# Shaping a minibinder for a Streptomyces PqqD family protein

How can a small helical protein grip a surface where greasy side chains lie beside charged groups and exposed backbone? It must cover the nonpolar patches while leaving polar atoms a partner or access to water. That is the problem posed by this PqqD family protein from Streptomyces, whose sequence here may represent a single domain.

Target: MAILPNPDVTAVVLEDGCLELHSQQSEKPIRCAPVNTAMWIAMRQNGGHLDAVADLLADLWDVDPGRVRSDLDLWVNELGNAGLVHDAP

Starting binder, 81 residues: SLYEELLEAIENGPKEEVIEAAKAIFFIINRFLFGEKNESEEEIRERAERAAESIVEAIEEGSEEALKFLKVLFRLTRDFL

Modelled complex:
């Protein structure tokens, strides 16, 4: 199971490193912290497989992968509630 | 290796070289990884330049978090460089 962007979602990295996500389902852009920029890139590169993303980022950040996975899960849940991502079959 | 040489430049190189590396990284992210908007390449480059200048300014001011962030982005984009 993978978490993927919904088809109309666009992303950009802003001047301060923050991630900005936009879709027609959300009338306002969603601004996320710089850490979420790294998460989004890693998700796009790993097919949305959150275990792989958490392991990669934990290695790069030199932190506990369980901590990264917990943060990733919370953020992905918020994105799902905002209509920005979905579970892929 | 080229990756290790570029990482060393980010950590220890002159400001102008770090800015150019950061510009390339932000351009790659917005143009090739995220590239779902109908923006011109010039608009993407200008945004990348502003992002690169901002993050390098933070690094020059001593932000360890900004440096780590740039290194993570470099690692994630290295296959495009």

Every structure and outcome here is a computed prediction, and nothing was measured. In each round, a script alters the best design so far, and the result is compared with that design.

## Round 1: p.Ala51Leu

Q: Ala51, in the binder's third helix, rests against the target's loop residue Glu15. What does leucine do here?

A: The substitution is predicted to weaken binding and is dropped. The model cannot place the binder with confidence, perhaps because the longer side chain crowds the loop.

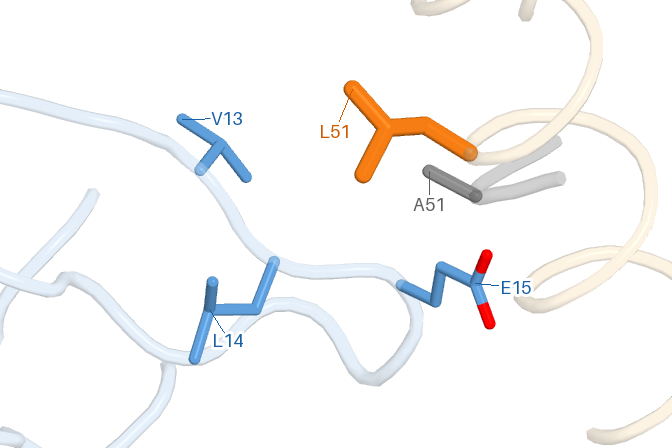
Binder p.Ala51Leu near Val13, Leu14 and Glu15, with the old side chain gray, the new one orange and target residues blue. Throughout, dashed lines are the polar contacts of just the one model drawn; some don't hold up in repeat predictions, and the text doesn't count them.

## Round 2: p.Arg75His

Q: The binder's Arg75, in helix 4, leans on target Leu60. How does histidine compare?

A: It is computed to be favorable and is kept. His75 still touches Leu60, while binder Ser54 loses its hydrogen bond to the target's Glu15 backbone and binder Leu76 leaves target Leu56. These contacts do not explain the gain.

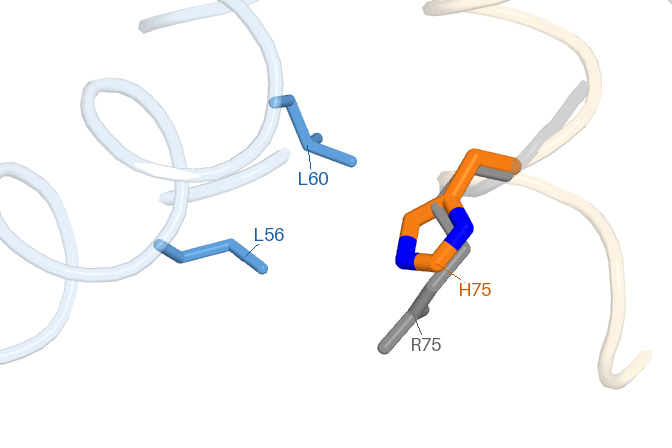
Binder p.Arg75His beside target Leu56 and Leu60.

## Round 3: p.Leu33Ile

Q: Leu33, in binder helix 2, hydrogen-bonds through its backbone to target Arg44. Does switching to its isomer matter?

A: Isoleucine is predicted to strengthen binding and carries forward. It keeps that bond and adds packing on target Ile41, while binder Leu76 regains target Leu56. Branching nearer the backbone probably suits this nonpolar surface.

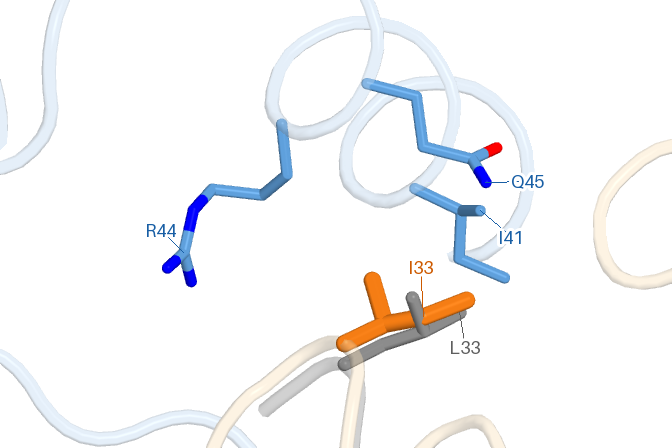
Binder p.Leu33Ile with target Ile41, Arg44 and Gln45.

## Round 4: p.Ile29Glu

Q: Binder Ile29, also in helix 2, lies against the target's Val13 and Ile41. What happens with glutamate?

A: Predicted binding weakens sharply, so isoleucine stays. No reliable complex emerges. A carboxylate between these greasy residues would probably shed water without finding a partner.

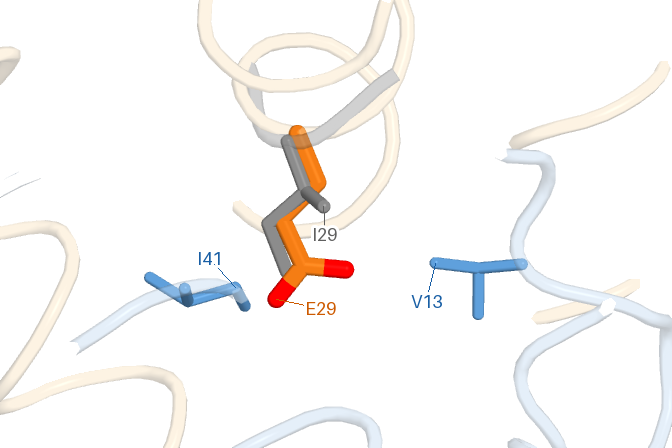
Binder p.Ile29Glu near target Val13 and Ile41.

## Round 5: p.Phe34Arg

Q: Binder Phe34, in helix 2, contacts target Ala11, Val12, Val13, Leu19, Trp40 and Ile41. How does arginine fare?

A: It is computed to be highly unfavorable and is discarded. The binder's placement becomes uncertain, plausibly because a charge is costly to bury in this hydrophobic patch.

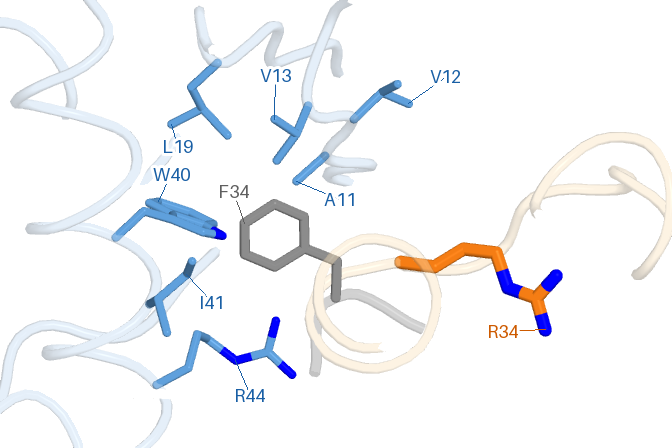
Binder p.Phe34Arg among target Ala11, Val13, Leu19, Trp40 and Ile41.

## Round 6: p.Asn30Glu + p.His75Tyr

Q: Binder Asn30, in helix 2, touches target Val12 and hydrogen-bonds to the Val13 backbone, while binder His75 meets target Leu60. What follows when both change?

A: Predicted binding is about the same, and neither substitution is adopted. Glu30 preserves asparagine's contacts, and Tyr75 adds target Leu56. Binder Phe34 gains a backbone hydrogen bond to target Arg44, but binder Ile29 and Ala51 slip off Val13 and Glu15, respectively. Gains and losses may cancel.

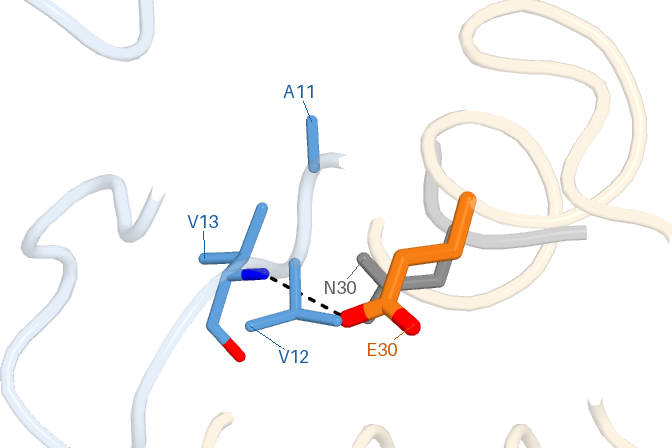
Binder p.Asn30Glu beside target Ala11, Val12 and Val13.

## Round 7: p.Leu76Tyr

Q: Binder Leu76, in helix 4, nestles among target Ala38, Ile41, Leu56 and Leu60, with a backbone hydrogen bond to Gln45. What is tyrosine's effect?

A: It is predicted to weaken binding greatly, and leucine remains. The model finds no dependable arrangement, suggesting that the hydroxyl-bearing ring is too bulky or polar for this hollow.

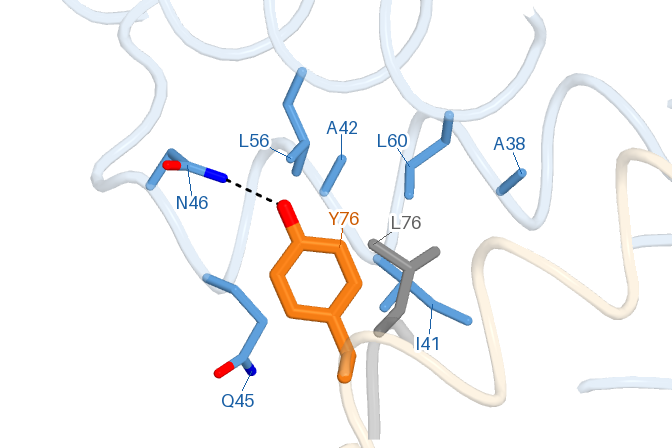
Binder p.Leu76Tyr amid target Ala38, Ile41, Gln45, Leu56 and Leu60.

## Round 8: p.Phe34Met

Q: Binder Phe34 spans the target's Ala11 to Val13 strand, Leu19, Trp40 and Ile41. How does methionine compare?

A: The exchange is computed to be unfavorable and is set aside. Met34 keeps these partners except Val12 and Val13. Elsewhere, binder Ile29 and Asn30 lose packing on that strand, and binder Leu76 loses its bond to target Gln45. Methionine's flexible chain may seat the helix less firmly.

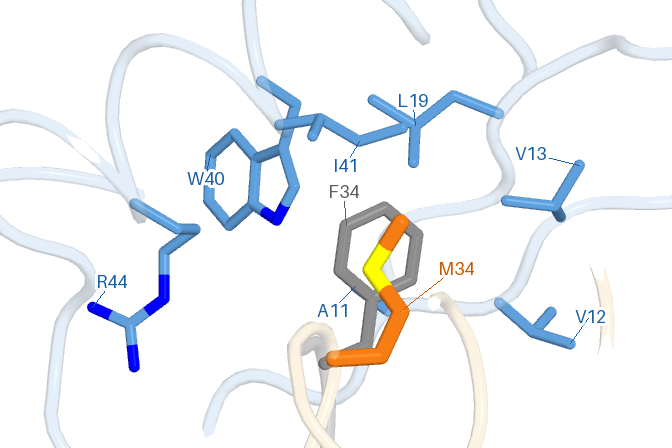
Binder p.Phe34Met among target Ala11, Val13, Leu19, Trp40 and Ile41.

## Round 9: p.Asn30Val + p.Leu76Val

Q: Binder Asn30 bonds to the target's Val13 backbone, and binder Leu76 occupies the hollow by target Ala38 and Ile41. What if both become valine?

A: The pair is computed to be strongly unfavorable and is rejected. No trustworthy complex forms in the model. Val30 lacks a hydrogen-bonding side chain and Val76 has less reach, so either or both could be responsible.

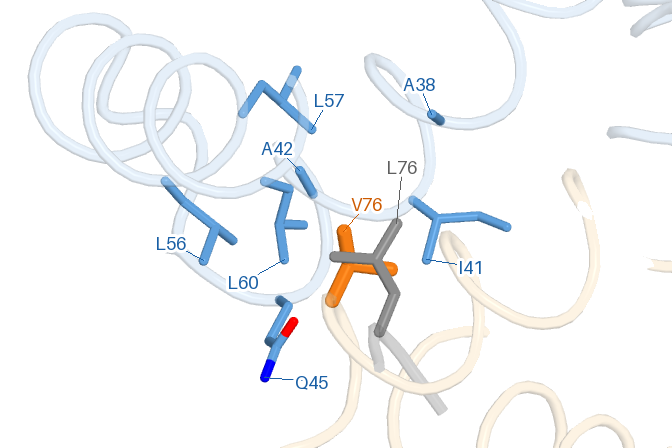
Binder p.Leu76Val near target Ala38, Ile41, Leu56 and Leu60.

## Round 10: p.Lys37Pro + p.Val72Thr

Q: The binder's loop residue Lys37 has no lasting target contact at this stage, and its Val72, in helix 4, touches target Leu60. What do proline and threonine bring?

A: Together they are predicted to strengthen binding, and both are kept. Thr72 packs against target Trp61 and hydrogen-bonds to it, though binder Leu76 loses target Leu56 and Leu60. Pro37 has no steady partner. The new bond or a stiffer loop could help, but their effects cannot be separated.

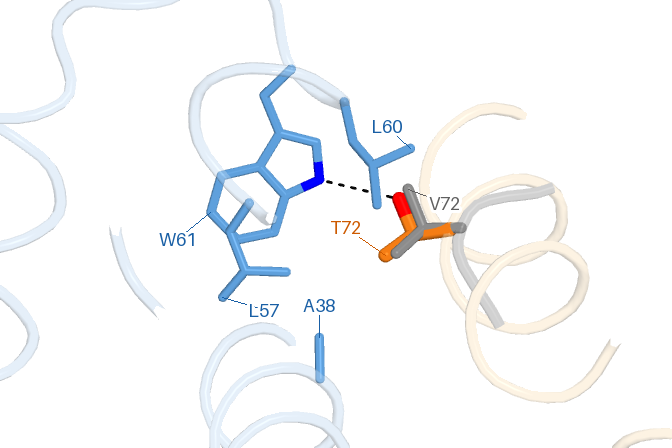
Binder p.Val72Thr with target Ala38, Leu57, Leu60 and Trp61.

## Round 11: p.Ser54Gly

Q: Ser54, in binder helix 3, only grazes target Glu15. What comes of removing its side chain?

A: Predicted binding weakens, so serine stays. Gly54 makes no persistent target contact. Glycine may loosen the helix, and it lacks the hydroxyl that could reach the target's backbone.

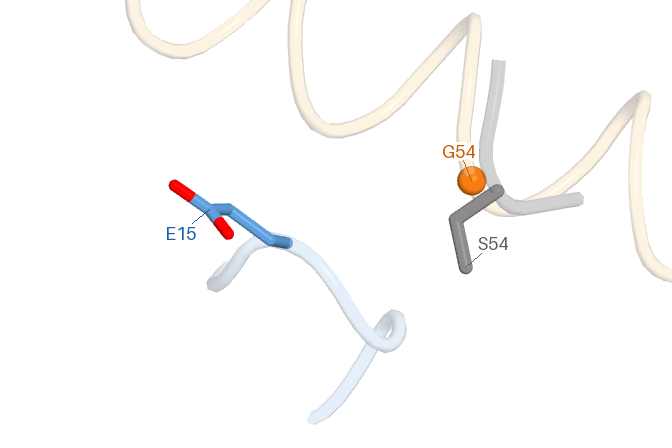
Binder p.Ser54Gly near target Glu15.

## Round 12: p.Leu6Ile + p.Ala51Thr

Q: Binder Leu6, in helix 1, has no regular target partner, while binder Ala51 sits against target Glu15. How does this pair of substitutions fare?

A: It is computed to be favorable and carries forward. Ile6 remains without a partner, and Thr51 still meets Glu15. Binder Ser54 recovers its bond to the Glu15 backbone, and binder Leu73 and Leu76 pick up target Ala38 and Leu56, respectively, while binder Ile29 leaves target Val13. Compact, polar threonine may suit the loop better than leucine does, although Ile6 could also contribute.

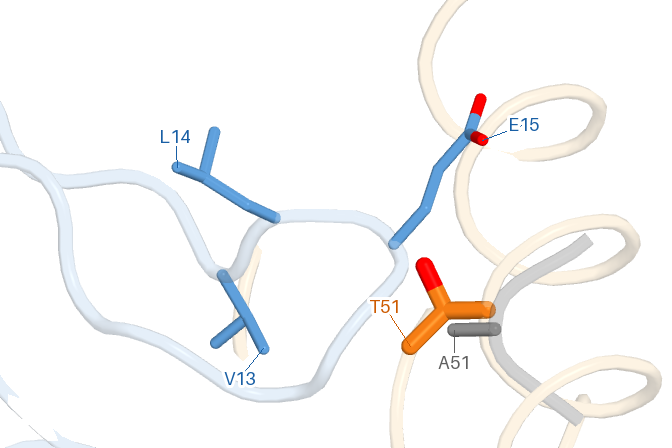
Binder p.Ala51Thr beside target Val13, Leu14 and Glu15.

## Round 13: p.Glu36Gln + p.His75Phe

Q: The binder's loop residue Glu36 brushes target Thr10, Ala11 and Val12, and its His75 rests on target Leu60. What do glutamine and phenylalanine change?

A: The computed effect is roughly neutral, so neither is retained. Gln36 settles on Val12, Phe75 adds target Leu56, and binder Thr72 reaches Leu60. Binder Leu76 loses Leu56, so the packing may simply be redistributed.

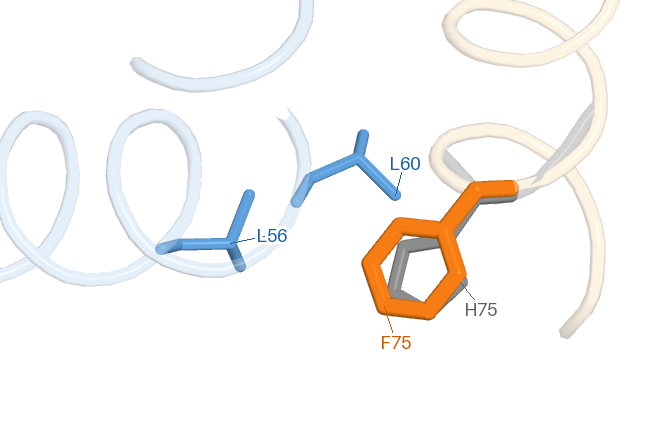
Binder p.His75Phe beside target Leu56 and Leu60.

## Round 14: p.Phe34Tyr

Q: Binder Phe34 still covers target Ala11 to Val13, Leu19, Trp40 and Ile41. What does an added hydroxyl do?

A: It is predicted to weaken binding and is dropped. Tyr34 loses Val12 and Leu19. Binder Thr51 gains a hydrogen bond to the target's Leu14 backbone, but binder Asn30 and Ile33 lose theirs to Val13 and Arg44, and binder Leu76 leaves Leu56. The longer, more polar side chain probably fits this patch poorly.

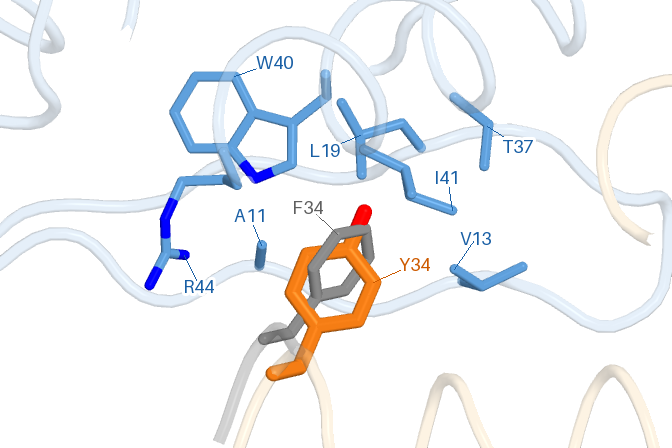
Binder p.Phe34Tyr among target Ala11, Val13, Leu19, Trp40 and Ile41.

## Round 15: p.Leu76Ala

Q: Binder Leu76 now contacts target Ala38, Ile41, Ala42 and Leu56. What happens when it is trimmed to alanine?

A: The computed effect is very unfavorable, and leucine is retained. Ala76 merely skims target Ile41 and Gln45. Binder Leu73 and His75 reach Ile41 and Leu56, but binder Ile33 loses Ile41 and Asn30 loses its bond to target Val13. Alanine likely leaves the hollow underfilled.

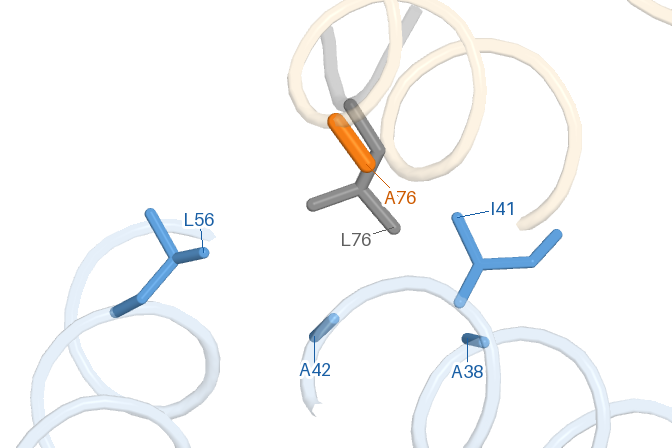
Binder p.Leu76Ala near target Ala38, Ile41, Ala42 and Leu56.

## Round 16: p.Phe80Tyr

Q: Phe80, at the end of binder helix 4, lightly touches target Gln45. How does tyrosine compare?

A: Predicted binding hardly changes, and phenylalanine stays. Tyr80 is just as peripheral, though binder Leu76 loses target Leu56. The hydroxyl apparently finds nothing useful to hold.

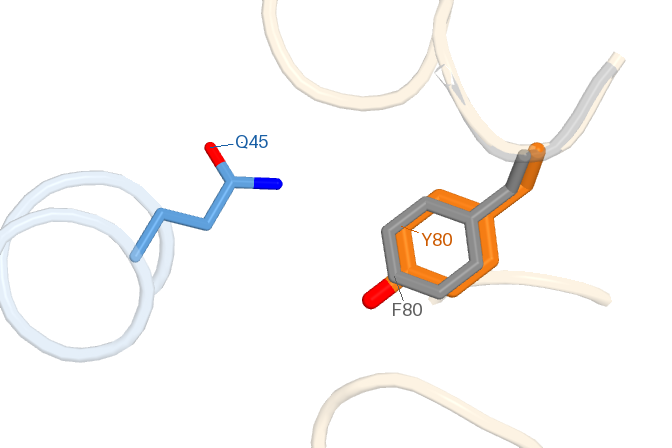
Binder p.Phe80Tyr near target Gln45.

## Round 17: p.Phe80Glu

Q: Binder Phe80 has only that glancing contact with target Gln45. What does a negative charge do here?

A: Glutamate is computed to be about neutral and is not adopted. It too only brushes Gln45, and probably remains in contact with water.

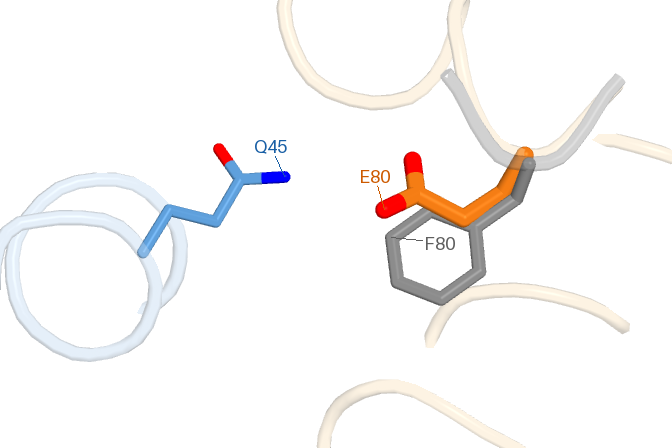
Binder p.Phe80Glu near target Gln45.

## Round 18: p.Phe34Leu

Q: Binder Phe34 lies across target Ala11 to Val13, Leu19, Trp40 and Ile41. How does leucine fare?

A: It is predicted to strengthen binding and is kept. Yet Leu34 packs only against Ala11, and binder Asn30 loses its bond to the target's Val13 backbone. The contacts do not account for the gain, though a compact nonpolar side chain might relieve crowding.

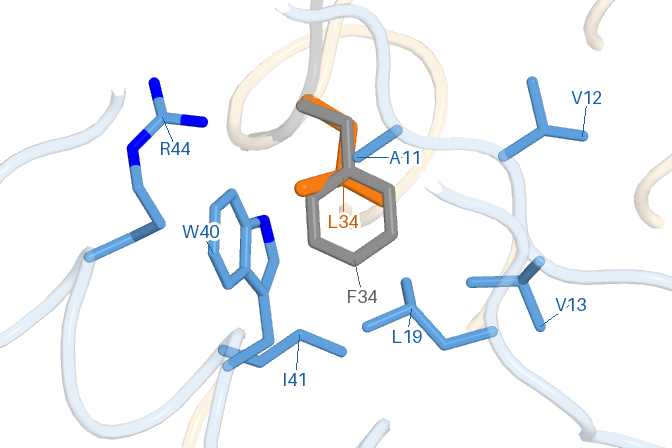
Binder p.Phe34Leu among target Ala11, Val13, Leu19, Trp40 and Ile41.

## The resulting design

The best design overall carries p.Leu6Ile + p.Leu33Ile + p.Phe34Leu + p.Lys37Pro + p.Ala51Thr + p.Val72Thr + p.Arg75His. It is predicted to bind far more strongly than the starting binder, with a confidently modelled interface.

Final binder: SLYEEILEAIENGPKEEVIEAAKAIFFIINRFILGEPNESEEEIRERAERTAESIVEAIEEGSEEALKFLKTLFHLTRDFL

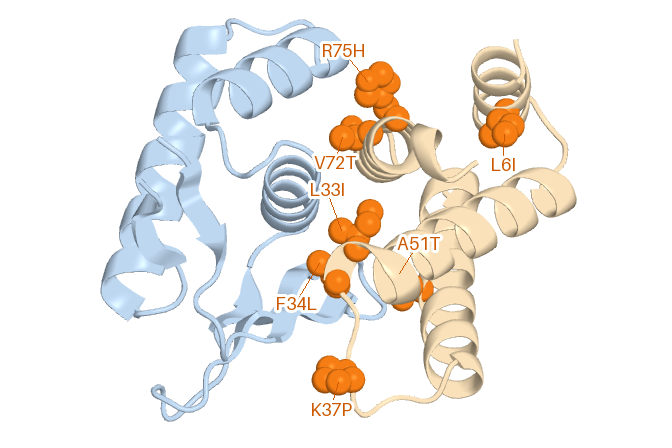
The whole final complex, with the target pale blue, the binder pale orange and side chains that differ from the start as orange spheres.

## What this target wants

The predictions favor a nonpolar center around target Ile41, covered by binder Ile29, Ile33 and Leu76. Leucine suits position 76 far better than tyrosine or alanine. It also leads at position 34, beside target Ala11, where broader contact does not guarantee stronger predicted binding. Binder Phe26 on target Val13, Phe69 on Pro34 and Thr37, and Leu73 on Ala38 extend the packing, though none is varied.

At the rim, the predictions favor compact polar side chains: binder Thr51 and Ser54 by target Glu15, Thr72 by Trp61, and His75 by Leu60. Both threonines arrive with another substitution, so their individual value is uncertain. Binder position 80 appears tolerant.

The predictions argue against glutamate at binder position 29, arginine, methionine or tyrosine at 34, leucine at 51, glycine at 54, and a much larger or smaller side chain at 76.